The starting design was a nanobody modelled against a TIR domain-containing protein from Betaproteobacteria, sitting across a patch of loops and helices with both its CDRs and its framework.

Target: MAAKTNKVFVSFALRDIKLRDQLLEQLNKEQTGFSFVDMPVKQSWEPAWKEECRDKVTGCDGVIALITKNVVRADGQLWEIRCAYEGRMPVLLLHGDAEKLPSKLPDPVGDREIDSWTWPTISTFLNRL

Starting nanobody: QVQLQESGGGLVQPGGSLRLSCAASGSVSSIYDAGWYRQAPGKQREPVAISIVGRSPWYAEPVKGRFTISRDNAQNKVYLQMNSLKPEDTAVYYCWLKNIDETGGSWGQGTQVTVSS

This is the structural model for those sequences.
């Protein structure tokens, strides 16, 4: 049955904001039963933002993160993903574009598996929440 | 440290235009991303236009076709040309800038834009 809060957090690097728009458009068209939330104002240097971010992320049923090479210097996105893993939430890491990623990415991404951005992959993840 | 100062805000009638300027000083890199955000009363701050190095600008849907972000790297200035202004555009507008080799960005103090008859 449906997830407890019916919210999914979408994590992205600010430099990938166009990709975030594309993902949200796709998700909203599919009538998944989930609301999709994010934090497009990144203030990872602010302790209050970090706490608000953690609350918002852990208040969701799961996290979808768009990963491109921009993750490397995206402290805000990295904090969002860290909050998800520290909160033991379901996390789907998606390739955001066709560019090859470095073999090692910053923690908390590290060498974790990053899946192809396809509807079957997303749908399977959402159905398991 | 990068310091940002916005200017160009004010009161304008619906349908009018304003050009916001953001002067960046201090340790500004030759390569940076920049943007404009806004915060209306009772709402969260939201991105309006973002100039990312190596990519075309991004615009929020409500402002597409009406607002244009541009920059003068020689003077370290970032601009927002706002045309066909609507009352819904009323907000404090904040300049944002991030040097390419840094992980965080800087914000200005904001400039008020009021669109009202």
């Amino acid at each position: 049955m449906a997830a407890k809060t019916n919210k999914v957090f979408v994590s992205f690097a600010l430099r990938d904001i166009k990709l975030r728009d594309q993902l949200l458009e796709q998700l909203n068209k599919e009538q998944t039963g989930f609301s999709f939330v994010d934090m497009p104002v990144k203030q990872s240097w602010e302790p209050a933002w970090k706490e608000e971010c953690r609350d918002k992320v852990t208040g969701c049923d799961g996290v979808i993160a768009l990963i491109t090479k921009n993750v490397v210097r995206a402290d805000g996105q990295l904090w969002e993903i860290r909050c998800a893993y520290e909160g033991r939430m379901p996390v789907l890491l998606l390739h955001g574009d066709a560019e090859k990623l470095p073999s090692k990415l910053p923690d908390p991404v590290g060498d974790r598996e990053i899946d192809s951005w396809t509807w079957p992959t997303i749908s399977t993840f959402l159905n398991r929440l | 440290q990068v310091q940002l100062q916005e200017s160009g805000g004010g009161l304008v009638q619906p349908g009018g235009s304003l050009r916001l300027s953001c002067a960046a000083s201090g340790s500004v890199s030759s390569i940076y991303d920049a943007g404009w955000y806004r915060q209306a009363p009772g709402k969260q701050r939201e991105p309006v236009a973002i100039s990312i190095v190596g990519r075309s600008p991004w615009y929020a849907e409500p402002v597409k076709g009406r607002f244009t972000i541009s920059r003068d790297n020689a003077q370290n200035k970032v601009y927002l040309q706002m045309n066909s202004l609507k009352p819904e555009d009323t907000a404090v507008y904040y300049c944002w800038l991030k040097n390419i080799d840094e992980t965080g960005g800087s914000w200005g103090q904001g400039t008020q834009v009021t669109v009202s008859s």

Numbering is sequential along each chain rather than an antibody scheme. The structures and outcomes were all computed, not measured, so read every effect on binding as a prediction.

In CDR1, Asp33 formed a salt bridge with target Arg15. CDR2 placed Ile50 on target Leu14, Ile52 on Arg15, and Trp58 on Ile17 and Lys18, with a hydrogen bond to Asp21. CDR3 reached target Leu14, Arg73 and Asp75, while the framework covered target Pro40 and Val41. All mutations below were in the binder.

## Step 1: Position 52

Ile52 to Leu had a positive predicted effect and became the running best. Both side chains rested against target Arg15, so the contacts alone did not explain the gain. Moving the branch point away from the backbone may have eased the fit.

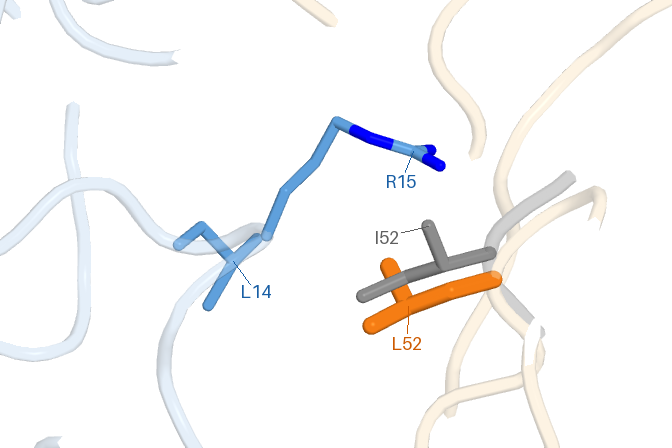
Ile52 to Leu beside target Leu14 and Arg15, with the old side chain gray, the new one orange and target residues blue. Only one of the repeated predictions is pictured each time, with dashes for its possible hydrogen bonds; some don't hold up in repeat predictions, and the text doesn't count them.

## Step 2: Positions 50, 52 and 58

Ile50 to Val, Leu52 to Ile and Trp58 to Tyr together had a strongly negative predicted effect and were discarded. Tyr58 kept tryptophan's contacts, but the shorter Val50 lost its hold on target Leu14. That loss and the reversal of step 1 were both plausible contributors.

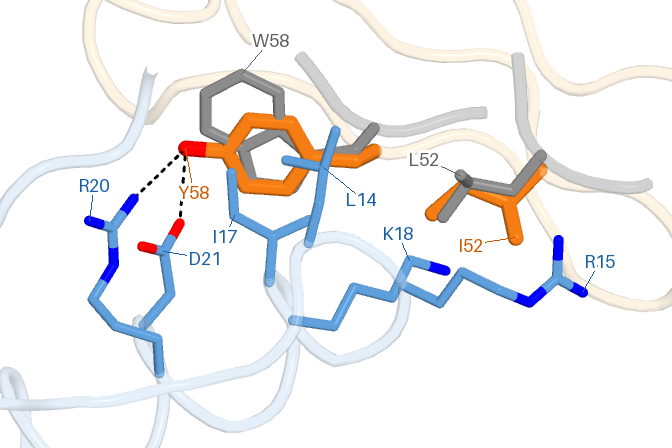
Trp58 to Tyr and Leu52 to Ile, near target Arg15, Ile17, Lys18 and Asp21.

## Step 3: Positions 50, 57 and 104

For Ile50 to Ser, Pro57 to Lys and Gly104 to Ala, the predicted effect was strongly negative, and the running best stayed. The variant could not be placed reliably, leaving its contacts unknown. A small polar serine would presumably cover target Leu14 poorly, though no mutation could be singled out.

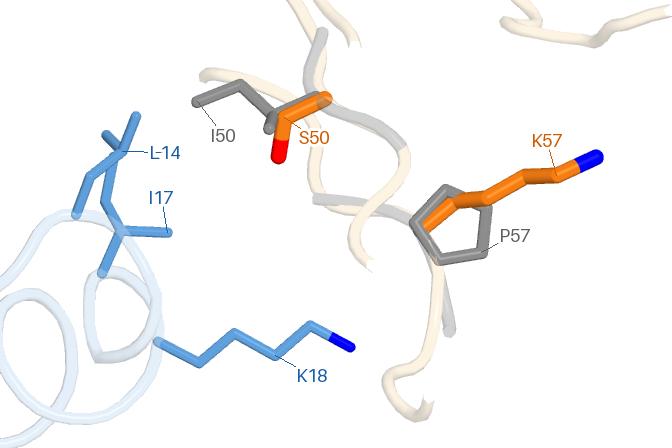
Ile50 to Ser and Pro57 to Lys, laid onto the earlier pose by target Leu14, Ile17 and Lys18.

## Step 4: Positions 33, 58 and 105

Combining Asp33 to Glu, Trp58 to Ile and Gly105 to Ser gave a strongly negative prediction, so none was kept. No dependable binding arrangement emerged. The set altered a salt-bridge partner of target Arg15 and removed the ring that hydrogen-bonded to target Asp21, and either could have mattered.

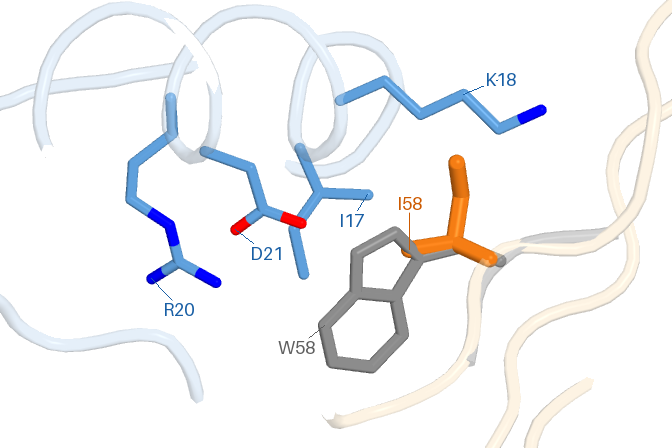
Trp58 to Ile, laid onto the earlier pose by target Ile17, Lys18, Arg20 and Asp21.

## Step 5: Position 52

The predicted effect of Leu52 to Glu was negative, and leucine stayed. Glu52 did form a salt bridge with target Arg15, but the binder shifted. Its Asp33 switched from target Arg15 to Arg73, and its Val53 and Arg55 lost their hydrogen bonds to Arg15. The new charge pair apparently displaced a more useful network.

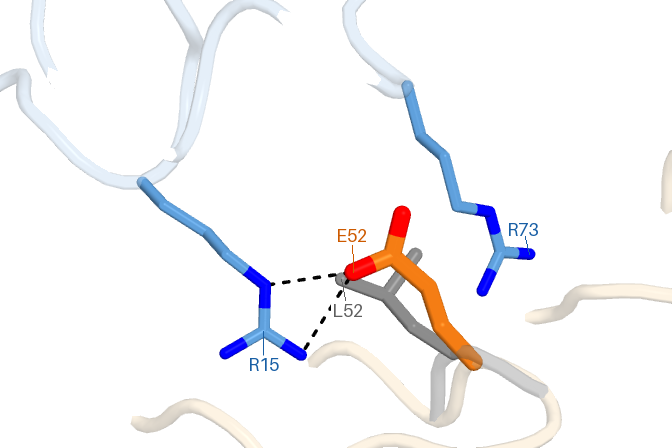
Leu52 to Glu near target Arg15 and Arg73, with the old binder laid onto the new pose.

## Step 6: Positions 52, 55 and 104

Leu52 to Phe, Arg55 to His and Gly104 to Asp had a positive predicted effect, and all three were carried forward. The larger Phe52 spanned target Leu14, Arg15 and Ile17, where leucine had packed only against Arg15. His55 still hydrogen-bonded to target Arg15, without arginine's like charge.

Gly104 had merely grazed target Trp45, whereas Asp104 lay against Gln43 and Trp45 and hydrogen-bonded to the backbone and side chain of target Ser44. Each change made chemical sense, but their shares of the gain could not be separated.

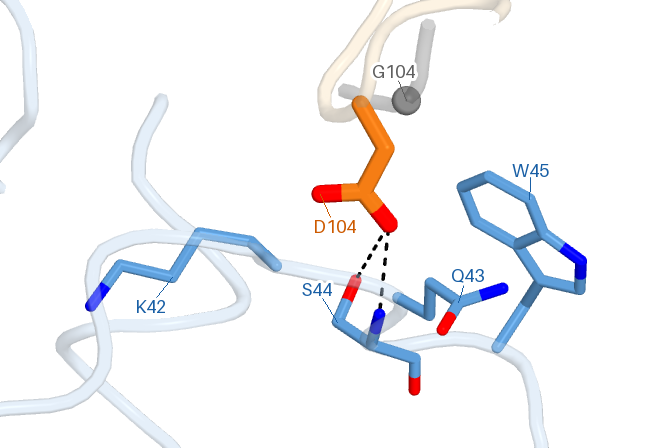
Gly104 to Asp beside target Lys42, Gln43, Ser44 and Trp45.

## Step 7: Positions 56, 57 and 100

With Ser56 to Asp, Pro57 to Leu and Ile100 to Val, the predicted effect was neutral, leaving the running best unchanged. Asp56 traded serine's hydrogen bonds to target Lys18 for a salt bridge, and Leu57 added a backbone bond to that lysine. Binder Val53 lost its bond to target Arg15, so gains and losses may have cancelled.

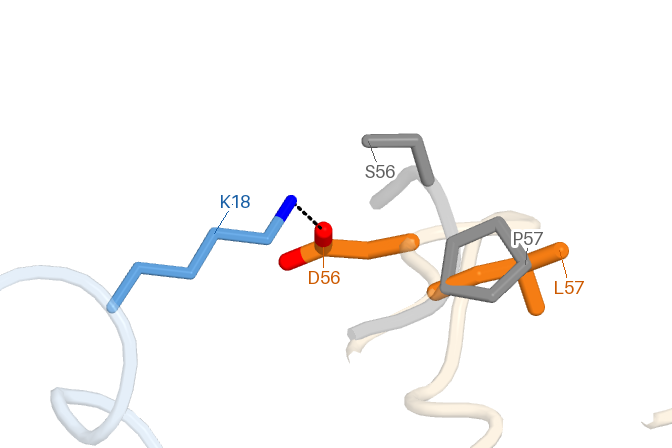
Ser56 to Asp and Pro57 to Leu beside target Lys18.

## Step 8: Positions 56, 101 and 104

Ser56 to Gln, Asp101 to Ser and Asp104 to Leu came out negative in the prediction and were dropped. Gln56 retained only the backbone bond to target Lys18, and position 101 remained marginal. Leu104 still touched target Trp45 but gave up Gln43 and Ser44, suggesting that a greasy side chain could not replace polar bonds on this loop. Binder Thr103 also lost its hydrogen bond to target Asp75.

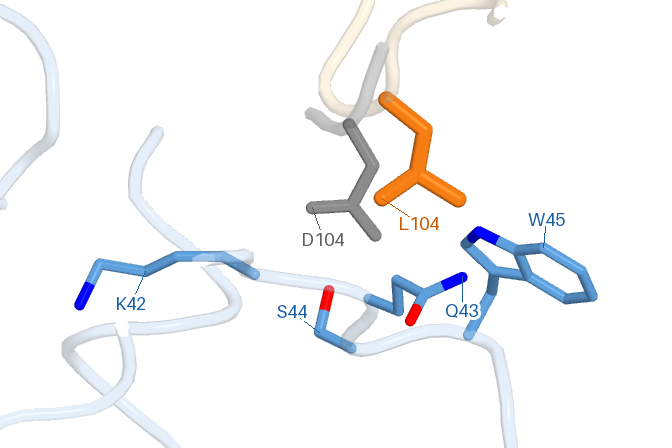
Asp104 to Leu next to target Lys42, Gln43, Ser44 and Trp45.

## Step 9: Positions 52 and 53

Pairing Phe52 to Val with Val53 to Ile had a strongly negative predicted effect, and neither was retained. Val52 reached only target Arg15, and Ile53 lost the backbone hydrogen bond to it. Binder Ile50 also came off target Leu14, so the smaller residue at 52 may have loosened neighbouring packing too.

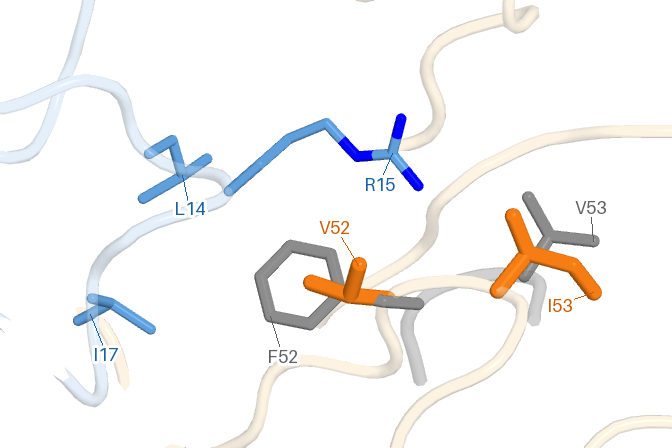
Phe52 to Val and Val53 to Ile near target Leu14, Arg15 and Ile17.

## Step 10: Positions 58 and 101

The prediction for Trp58 to Val with Asp101 to Trp was strongly negative, so the running best held. The modelled placement was too uncertain to interpret. Valine probably could not replace tryptophan across target Ile17, Lys18 and Asp21, although added bulk at 101 may also have hurt.

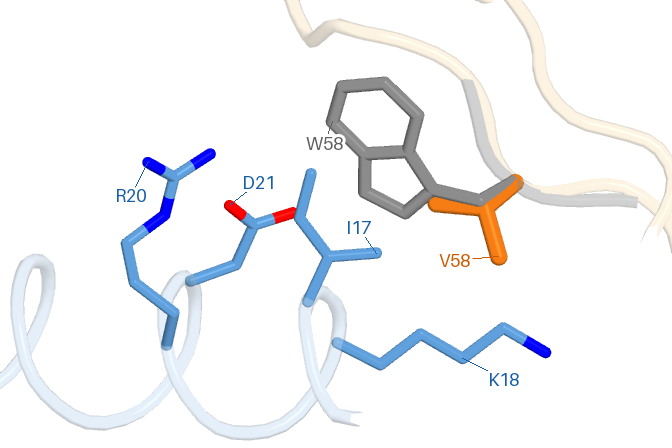
Trp58 to Val, overlaid on the earlier pose with target Ile17, Lys18, Arg20 and Asp21.

## Step 11: Positions 58, 104 and 105

Trp58 to Tyr, Asp104 to Leu and Gly105 to Trp produced a negative predicted effect and were set aside. Tyr58 preserved the old contacts, and Trp105 spread over target Leu14, Val41, Lys42 and Trp45, where glycine had only brushed Trp45. However, hydrogen bonds to target Ser44, Lys18 and Asp75 disappeared. The extra packing seemingly did not repay those losses.

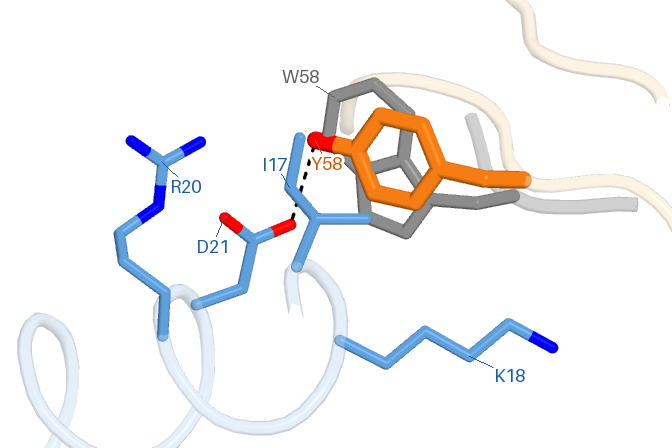
Trp58 to Tyr beside target Ile17, Lys18, Arg20 and Asp21.

## Step 12: Positions 53 and 58

For Val53 to Arg plus Trp58 to Leu, the predicted effect was strongly negative, and both were dropped. There was no trustworthy complex to inspect. Losing the aromatic ring at 58 and adding positive charge near target Arg15 were both possible causes.

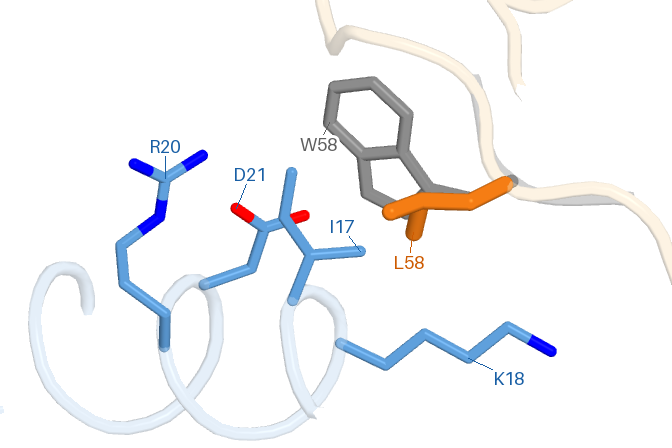
Trp58 to Leu, laid onto the earlier pose near target Ile17, Lys18, Arg20 and Asp21.

## Step 13: Positions 31 and 53

Ile31 to Lys and Val53 to Glu had a positive predicted effect, and both joined the running best. The contacts did not reveal why: position 31 never steadily touched the target, and Glu53 made the same backbone bond to target Arg15 as valine. Longer-range attraction to that arginine was possible but unproven.

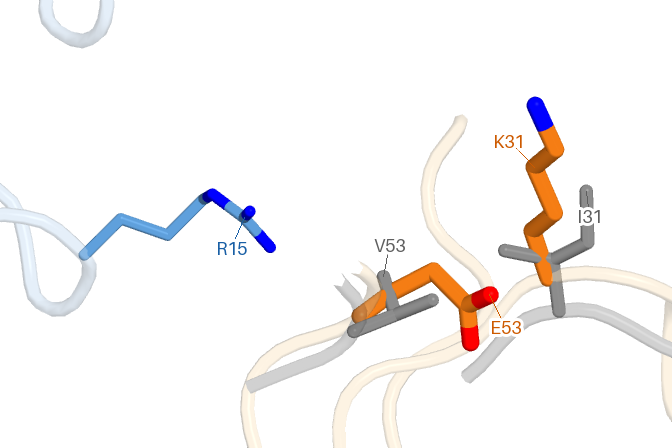
Val53 to Glu and Ile31 to Lys, shown with target Arg15.

## Step 14: Position 52

Phe52 to Ile alone was negative in the prediction, so phenylalanine remained. Isoleucine lost target Leu14 and only skimmed Arg15 and Ile17, while binder His55 and Asp104 lost hydrogen bonds. This isolated the value of Phe52, whose broad ring probably steadied the wider interface.

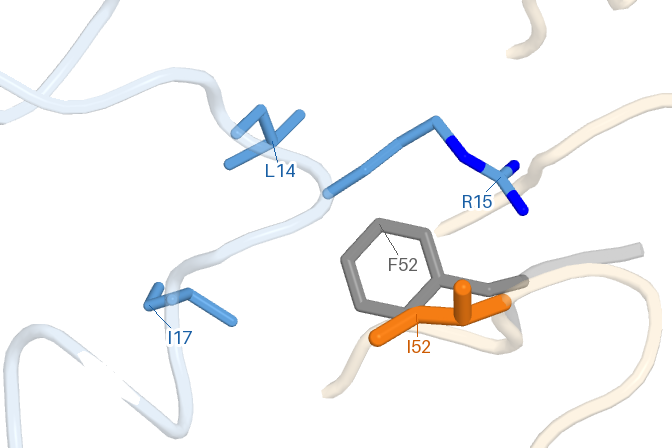
Phe52 to Ile beside target Leu14, Arg15 and Ile17.

## Step 15: Positions 52 and 53

Together, Phe52 to Val and Glu53 to Lys had a strongly negative predicted effect and were rejected. As in step 9, Val52 packed only against target Arg15, position 53 lost its backbone bond, and binder Ile50 left target Leu14. Lysine may have added repulsion, but the similar result with Ile53 suggested that charge was not the whole explanation.

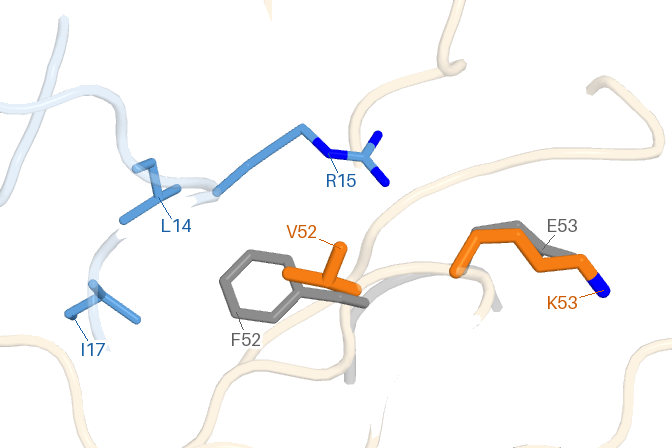
Phe52 to Val and Glu53 to Lys near target Leu14, Arg15 and Ile17.

## Step 16: Position 57

Changing Pro57 to Gly had a negative predicted effect, and proline was kept. It had hardly touched target Lys18, and glycine gained a backbone bond there. Yet binder Ser56 lost its own backbone bond to that lysine, and Asp104 lost those to target Ser44 and Trp45. Since leucine was tolerated within step 7, glycine's flexibility seemed a likelier cause than a strict need for proline.

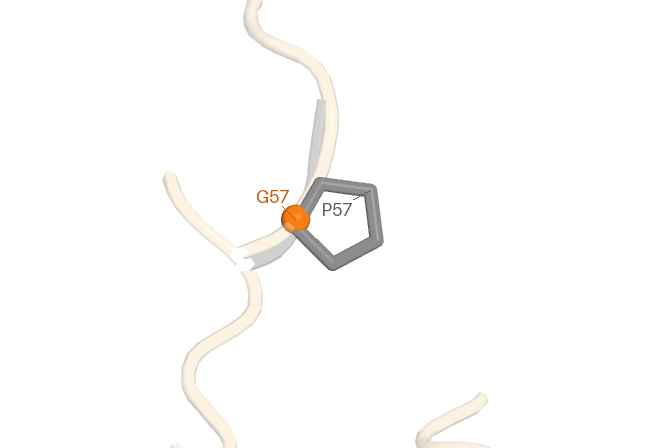
Pro57 to Gly, with no target residue close enough to be drawn.

## The overall best design

The design from step 13 finished best, with a strongly positive predicted effect relative to the start and a confidently modelled interface. It carried Ile31 to Lys, Ile52 to Phe, Val53 to Glu, Arg55 to His and Gly104 to Asp.

Final nanobody: QVQLQESGGGLVQPGGSLRLSCAASGSVSSKYDAGWYRQAPGKQREPVAISFEGHSPWYAEPVKGRFTISRDNAQNKVYLQMNSLKPEDTAVYYCWLKNIDETDGSWGQGTQVTVSS

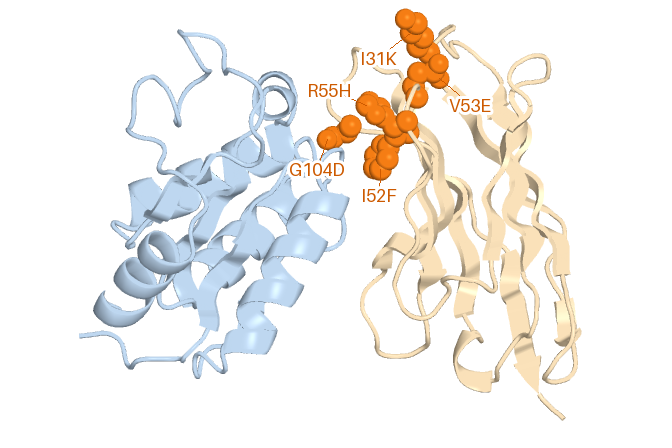
The final complex, with the target pale blue, the binder pale orange and side chains that differ from the start as orange spheres.

## What this target wanted

The predictions favored broad hydrophobic cover of target Leu14 and Ile17, supplied by binder Ile50, Phe52, Trp58 and Trp96, with the cleanest evidence for a large aromatic at 52. Around target Arg15, they favored a network of binder Asp33, His55 and the backbone of Glu53. Binder Ser56 and Trp58 provided hydrogen bonds to target Lys18 and Asp21. A short polar acceptor, Asp104, suited the target loop from Gln43 to Trp45, while the framework stayed on Pro40 and Val41.

The predictions disfavored isoleucine or glutamate at binder position 52 and glycine at 57. Valine at 52, smaller residues at 50, aliphatic residues at 58, positive charge at 53 and leucine at 104 also looked worth avoiding, though each was tested only alongside other mutations. Overall, the modelling favored adding contacts while preserving the existing hydrogen bonds.